# Fitting a minibinder to the FZ domain of secreted frizzled-related protein 2

A proline set within a helix marks this site on the FZ domain of chicken secreted frizzled-related protein 2, and the second and third helices of a 64-residue minibinder lie against it. All structures and binding effects here are a computational model's presumably reasonable guesses, not measurements.

Target sequence: YKRSNCKPIPAPMLLCRGIEYQSMRLPNLLGHETVQEVLEQATTWIPLVQKQCHPDTRKFLCSLFAPVCIDDLDEIIQPCHSLCEEVKESCAPVMSAFGFPWPDMLDCSRFPKDNDLCIPL

Starting binder: FEELYRELRRILRRADPGSPRSRRIVLEEAVELAQRARERGELSEEEDDAVFLLLMRFIFYGPP

Modelled complex:
Amino acid sequence: YKRSNCKPIPAPMLLCRGIEYQSMRLPNLLGHETVQEVLEQATTWIPLVQKQCHPDTRKFLCSLFAPVCIDDLDEIIQPCHSLCEEVKESCAPVMSAFGFPWPDMLDCSRFPKDNDLCIPL
Amino acid sequence: FEELYRELRRILRRADPGSPRSRRIVLEEAVELAQRARERGELSEEEDDAVFLLLMRFIFYGPP
């Protein structure tokens, strides 16, 4: 048997409201091992989503904090590099204008080039 | 807007800086209040920027 690492996406997780899946896989690539860690870390990104600097900001961030859980797949589904680049191009200037850098954890070099498994634009 | 900004600051000041859960709960309340005002069309671009800055300072530096 393979143990399921799927957890329901918690209702109070505002970052991921309205996305198309209901279960997330832990640990995520950011190193969060519990639902509590995910909630605490994801909440810090809600102001950026509310700024509406890119229509896909929620999709991008939510894929990192709450990766879709797919039975029988050992790999974590990541955003494609192109999705990261588009969000960064639109949102990093907003963050920089207020004195906040685009963080290393969102550096687009971390994400795979477009392929069958990553999340595209 | 001044009343919204004062209410946001009051909400954010309630956070226990030693409790990540307390900081999360407070931040969630603040972002929902701001979003409701934004949905009612009550924030100019400059006011929205001020709210964004307040929230980001709370996130990086803690309660006001």

Each round swaps binder residues in the parent, the best design so far. Swaps carry forward only when a variant becomes the new parent.

## Around target K51, T43 and Q50

Round 1. Is D48W expected to increase the binder's affinity for the target?

Prediction: No, a decrease is expected. In helix 3, binder D48 only grazes target K51, whereas tryptophan rests against target Q50 and K51. The added contact may not repay losing a negative charge near the lysine.

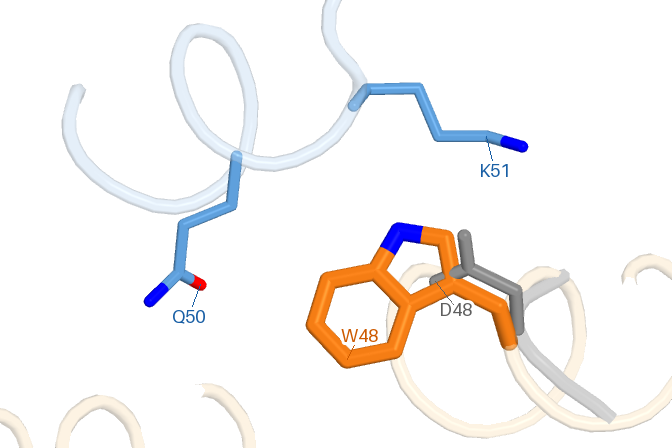
D48W beside target Q50 and K51, with the old side chain gray, the new one orange and target residues blue. Dashes in these pictures mark polar contacts in a single prediction; the discussion ignores those that don't recur across predictions.

Round 2. Does R21N+L27T+L53I gain or lose affinity relative to the parent?

Prediction: It loses affinity. Binder positions 21 and 53 keep similar contacts, but T27 in helix 2 reaches only target T43, where leucine also covered T44. Reduced nonpolar contact may contribute, though no swap is tested alone.

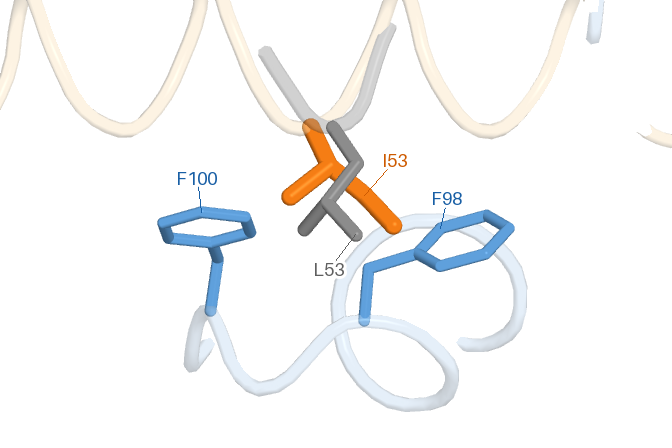
L53I with target F98 and F100.

Round 3. Is R38I enhancing, neutral or detrimental to affinity?

Prediction: Enhancing, and this becomes the parent. The helix 2 arginine hardly reaches target Q50, while isoleucine settles against it, and binder D48 gains a salt bridge to target K51. A compact nonpolar side chain may fit the glutamine's flank better.

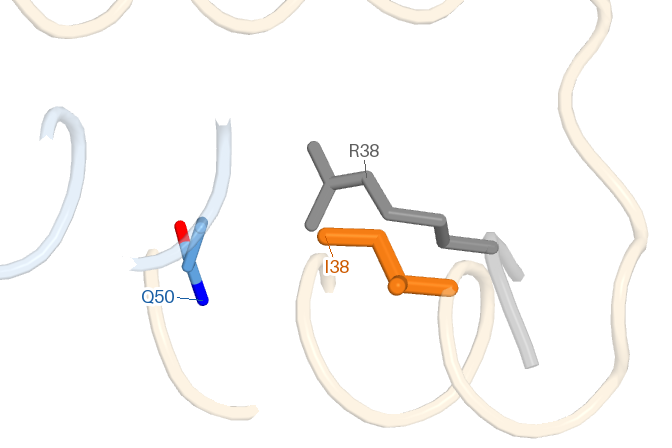
R38I with target Q50.

## Target P47 and its neighbors

Round 4. Does V31A+L55M+M56F raise, lower or preserve binding?

Prediction: It lowers binding. Binder A31 keeps the backbone hydrogen bond to target Q50 but gives up valine's contact with I46 and P47. Binder M55 still meets target P47, and binder F56 adds target M95. The missing valine methyl groups are a plausible, unisolated cause.

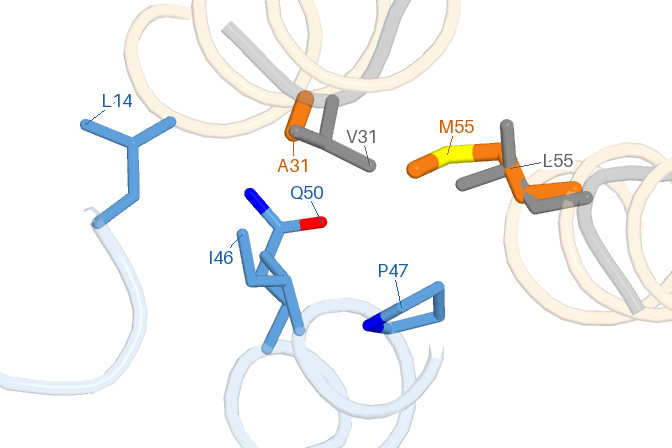
V31A+L55M with target L14, I46, P47 and Q50.

Round 5. Is Q35D+I38R+L53R expected to increase affinity?

Prediction: No, it should fall. Target Q50 loses both its hydrogen bond from binder Q35 and its close fit with binder I38. Binder R53 still meets target F98, but brings charge to a nonpolar ring. Any of these could contribute.

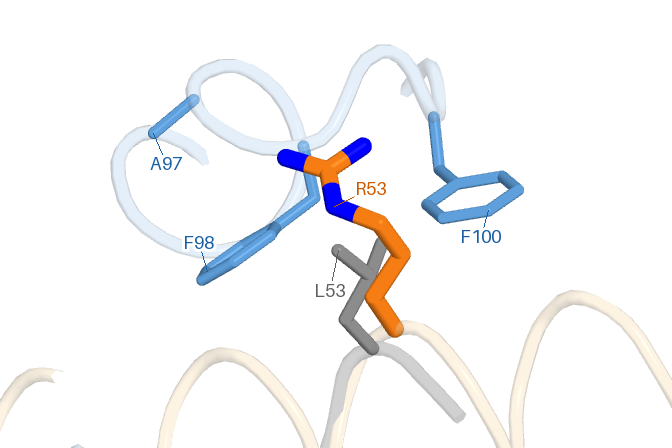
L53R with target A97, F98 and F100.

Round 6. Does the D48Y variant gain or lose affinity?

Prediction: It loses affinity. The binder trades its salt bridge to target K51 for glancing contact with Q50, K51 and Q52. Together with D48W, this suggests that charge serves position 48 better than aromatic bulk.

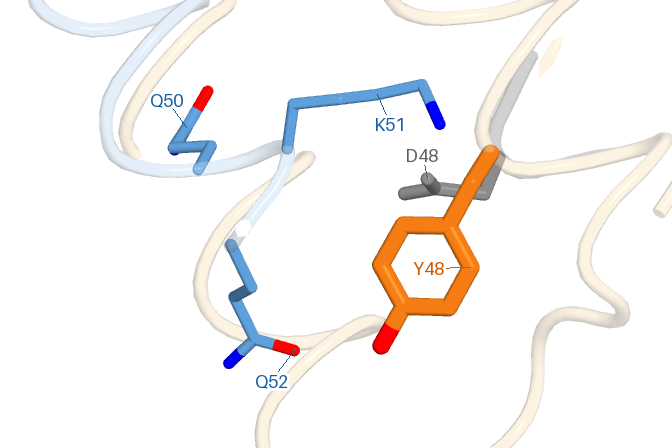
D48Y with target Q50, K51 and Q52.

## The loop at target F100

Round 7. Is Q35S+I59T+F60Y enhancing, neutral or detrimental?

Prediction: Detrimental. Binder S35 lacks glutamine's hydrogen bond to target Q50, and binder T59 lacks isoleucine's contact with target P47. Binder T59 and Y60 hydrogen-bond to the target backbone at T44 and P101, respectively, but such bonds may gain little when they replace bonds to water.

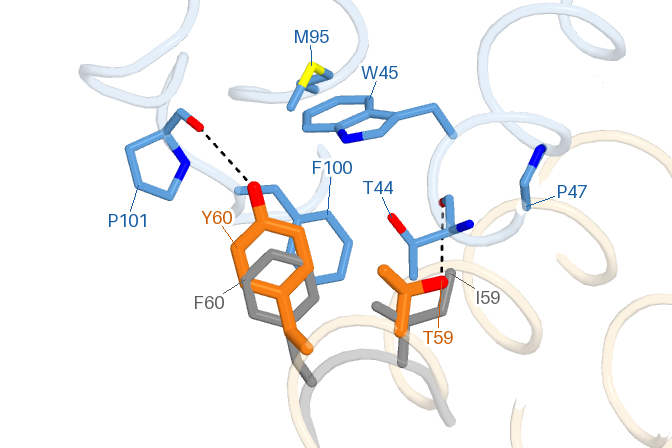
I59T+F60Y with target T44, W45, P47, M95, F100 and P101.

Round 8. Does I38R+E39D+F60Y raise, lower or preserve binding?

Prediction: It roughly preserves binding, so the parent stays. Binder R38 now lies against target Q50 and hydrogen-bonds to it, while binder D48 loses its salt bridge. Binder Y60 still meets target F100, and position 39 stays out of steady contact. Gains and losses may cancel.

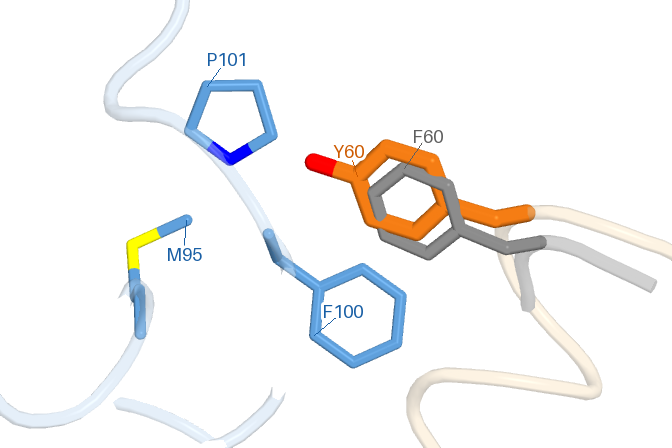
F60Y with target M95, F100 and P101.

Round 9. Is F60H expected to increase affinity?

Prediction: Yes, an increase is expected, giving a new parent. Either ring, late in helix 3, leans on target F100, so the contacts do not explain the gain. The smaller, more polar histidine might suit a partly exposed position.

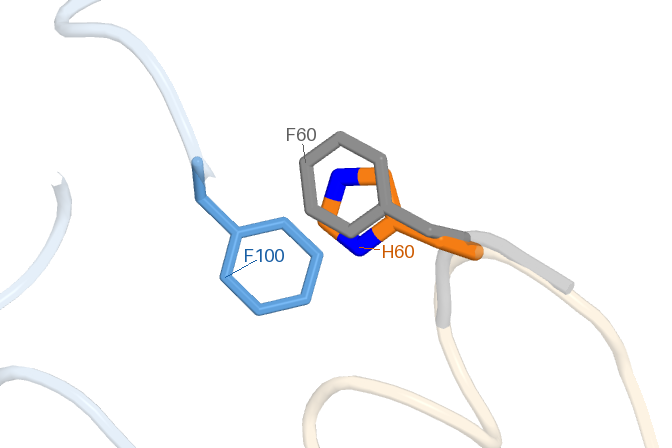
F60H with target F100.

## From target T43 to F98

Round 10. Does E28D+V31S+H60K gain or lose affinity?

Prediction: It loses affinity. Binder D28 gains a hydrogen bond to target T43, and binder K60 stays against target F100. However, binder position 31 lets go of target P47, and binder R24 and L27 also shed contacts, suggesting that helix 2 sits less snugly.

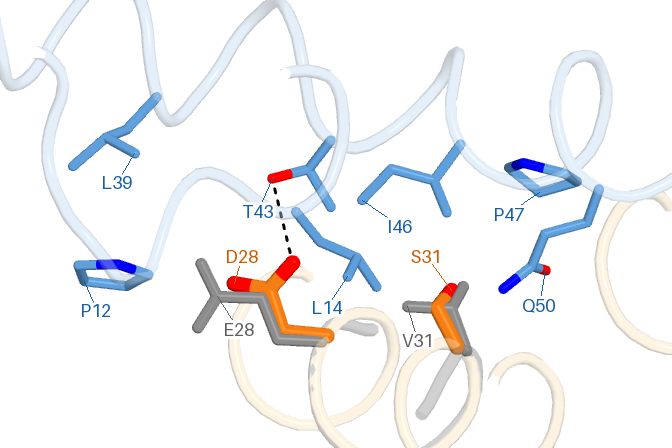
E28D+V31S with target P12, L14, L39, T43, I46, P47 and Q50.

Round 11. Is E28V enhancing, neutral or detrimental?

Prediction: Probably detrimental. Both side chains merely brush the target around L14 and T43, but binder L27 loses contact with target T44. Valine branches close to the backbone and may sit awkwardly in this helix.

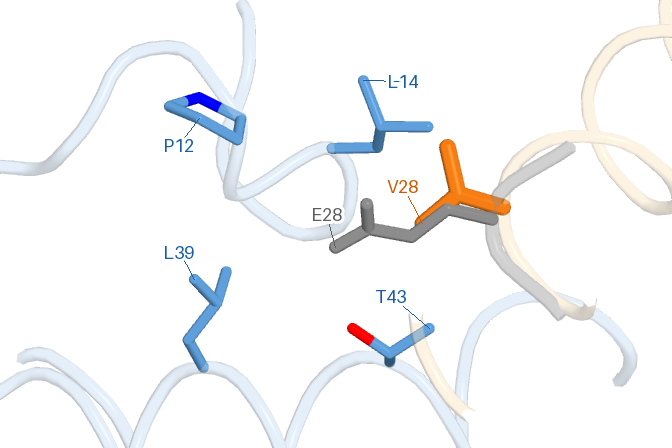
E28V with target P12, L14, L39 and T43.

Round 12. Does P20A+E28A+F52Y raise, lower or preserve binding?

Prediction: It raises binding slightly, and all three swaps carry forward. Binder positions 20 and 28 remain peripheral, while Y52 keeps phenylalanine's contacts with target P47, K51 and F98. The contacts offer no explanation, though alanine's preference for helices could help.

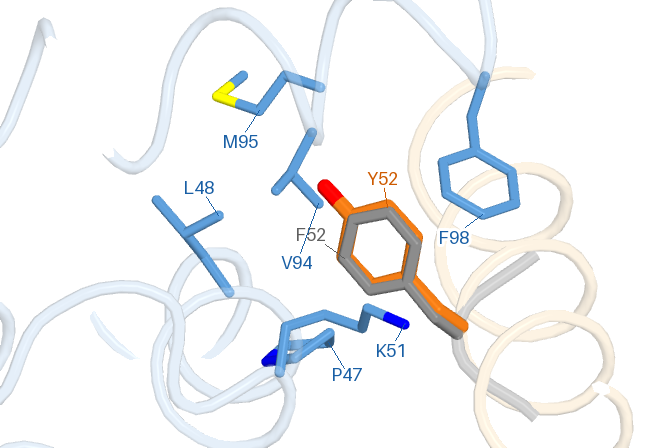
F52Y with target P47, L48, K51, V94, M95 and F98.

## Across binder helices 2 and 3

Round 13. Is A50R expected to increase affinity?

Prediction: No, essentially no change is expected, and the parent stays. Neither alanine nor arginine makes lasting contact with the target from this helix 3 position.

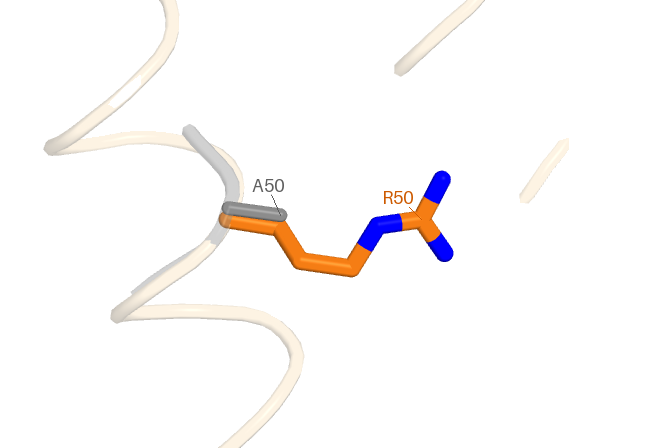
A50R, with no target residue near enough to draw.

Round 14. Does A28D+V31S+Y52F gain or lose affinity?

Prediction: It loses affinity. Binder D28 hydrogen-bonds to target T43 and binder F52 adds target L48, but serine abandons valine's contacts with target I46 and P47. This echoes rounds 4 and 10, although binder V31 is never swapped alone.

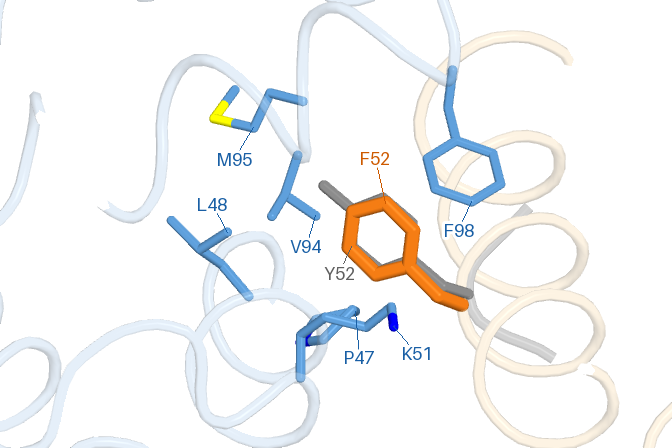
Y52F with target P47, L48, K51, V94, M95 and F98.

Round 15. Is R24L enhancing, neutral or detrimental?

Prediction: Slightly detrimental. Leucine in helix 2 covers target L39, E40 and T43, just as arginine does. The small cost may come from removing a positive charge beside the acidic E40.

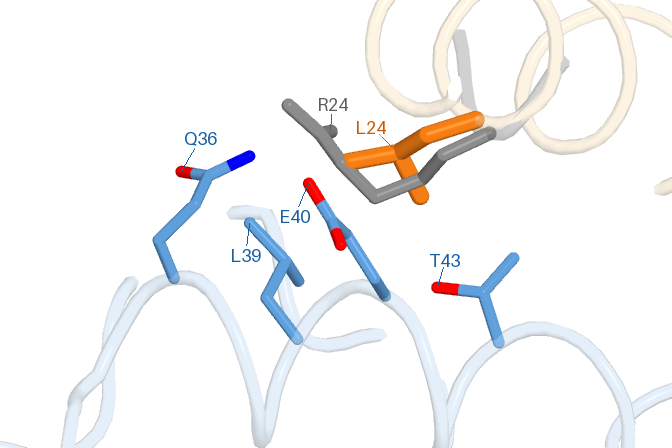
R24L with target Q36, L39, E40 and T43.

Round 16. Does E39D+E45R+L55F raise, lower or preserve binding?

Prediction: It raises binding slightly, making a new parent. Binder F55 takes over leucine's contact with target P47, which binder I59 now leaves. Binder positions 39 and 45 have no stable partner on the target. Aromatic rings often stack well on proline, but the swaps' contributions cannot be separated.

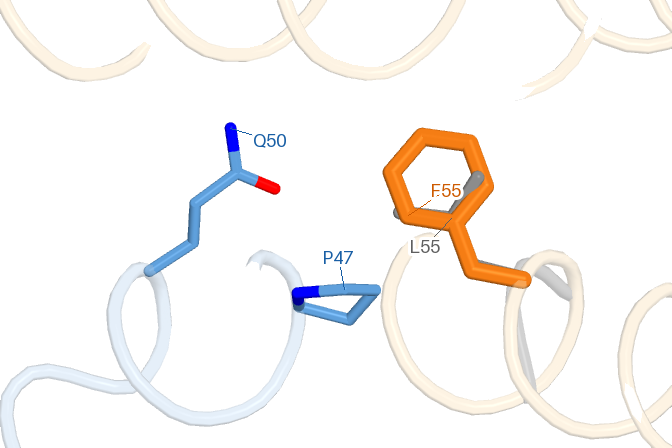
L55F with target P47 and Q50.

Round 17. Is A50R expected to increase the affinity of this parent?

Prediction: Yes, slightly, and the swap is kept. Binder position 50 still has no lasting target contact, so the contacts explain neither the gain nor the difference from round 13.

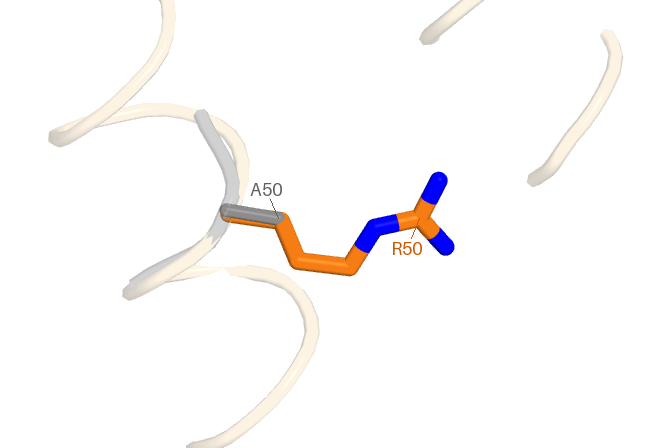
A50R, with no target residue within drawing range.

## The whole interface

The round 17 design is the best overall, carrying P20A+E28A+R38I+E39D+E45R+A50R+F52Y+L55F+F60H. It is predicted to be far better than the start, with moderate confidence in the modelled interface.

Final binder: FEELYRELRRILRRADPGSARSRRIVLAEAVELAQRAIDRGELSREEDDRVYLLFMRFIHYGPP

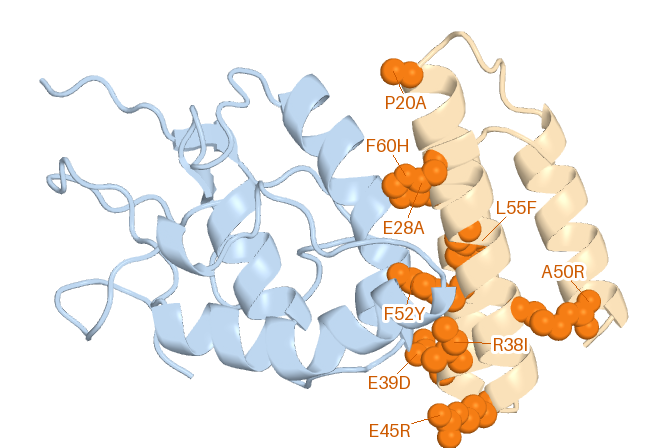
The final complex, with the target pale blue, the binder pale orange and side chains that differ from the start as orange spheres.

## What this target asks of a binder

The predictions favor nonpolar cover around target P47, supplied by binder V31 and the rings of Y52 and F55, with binder L27 and I59 against target T44. Nearby, binder L53 meets target F98, while binder M56 and H60 meet target F100. Histidine is preferred to phenylalanine at position 60.

Around this core, they favor isoleucine at binder position 38 against target Q50, alongside a hydrogen bond from binder Q35. Complementary charges complete the interface: binder D48 and D49 pair with target K51, binder E32 pairs with target R17, and binder R24 lies beside target E40.

The predictions argue against aromatics at binder position 48, probably valine at 28, and mildly leucine at 24. Shrinking binder L27, V31, Q35 or I59 also looks unfavorable, though that evidence comes only from combined swaps. An added hydrogen bond does not reliably improve predicted binding when close nonpolar contact is lost along with it.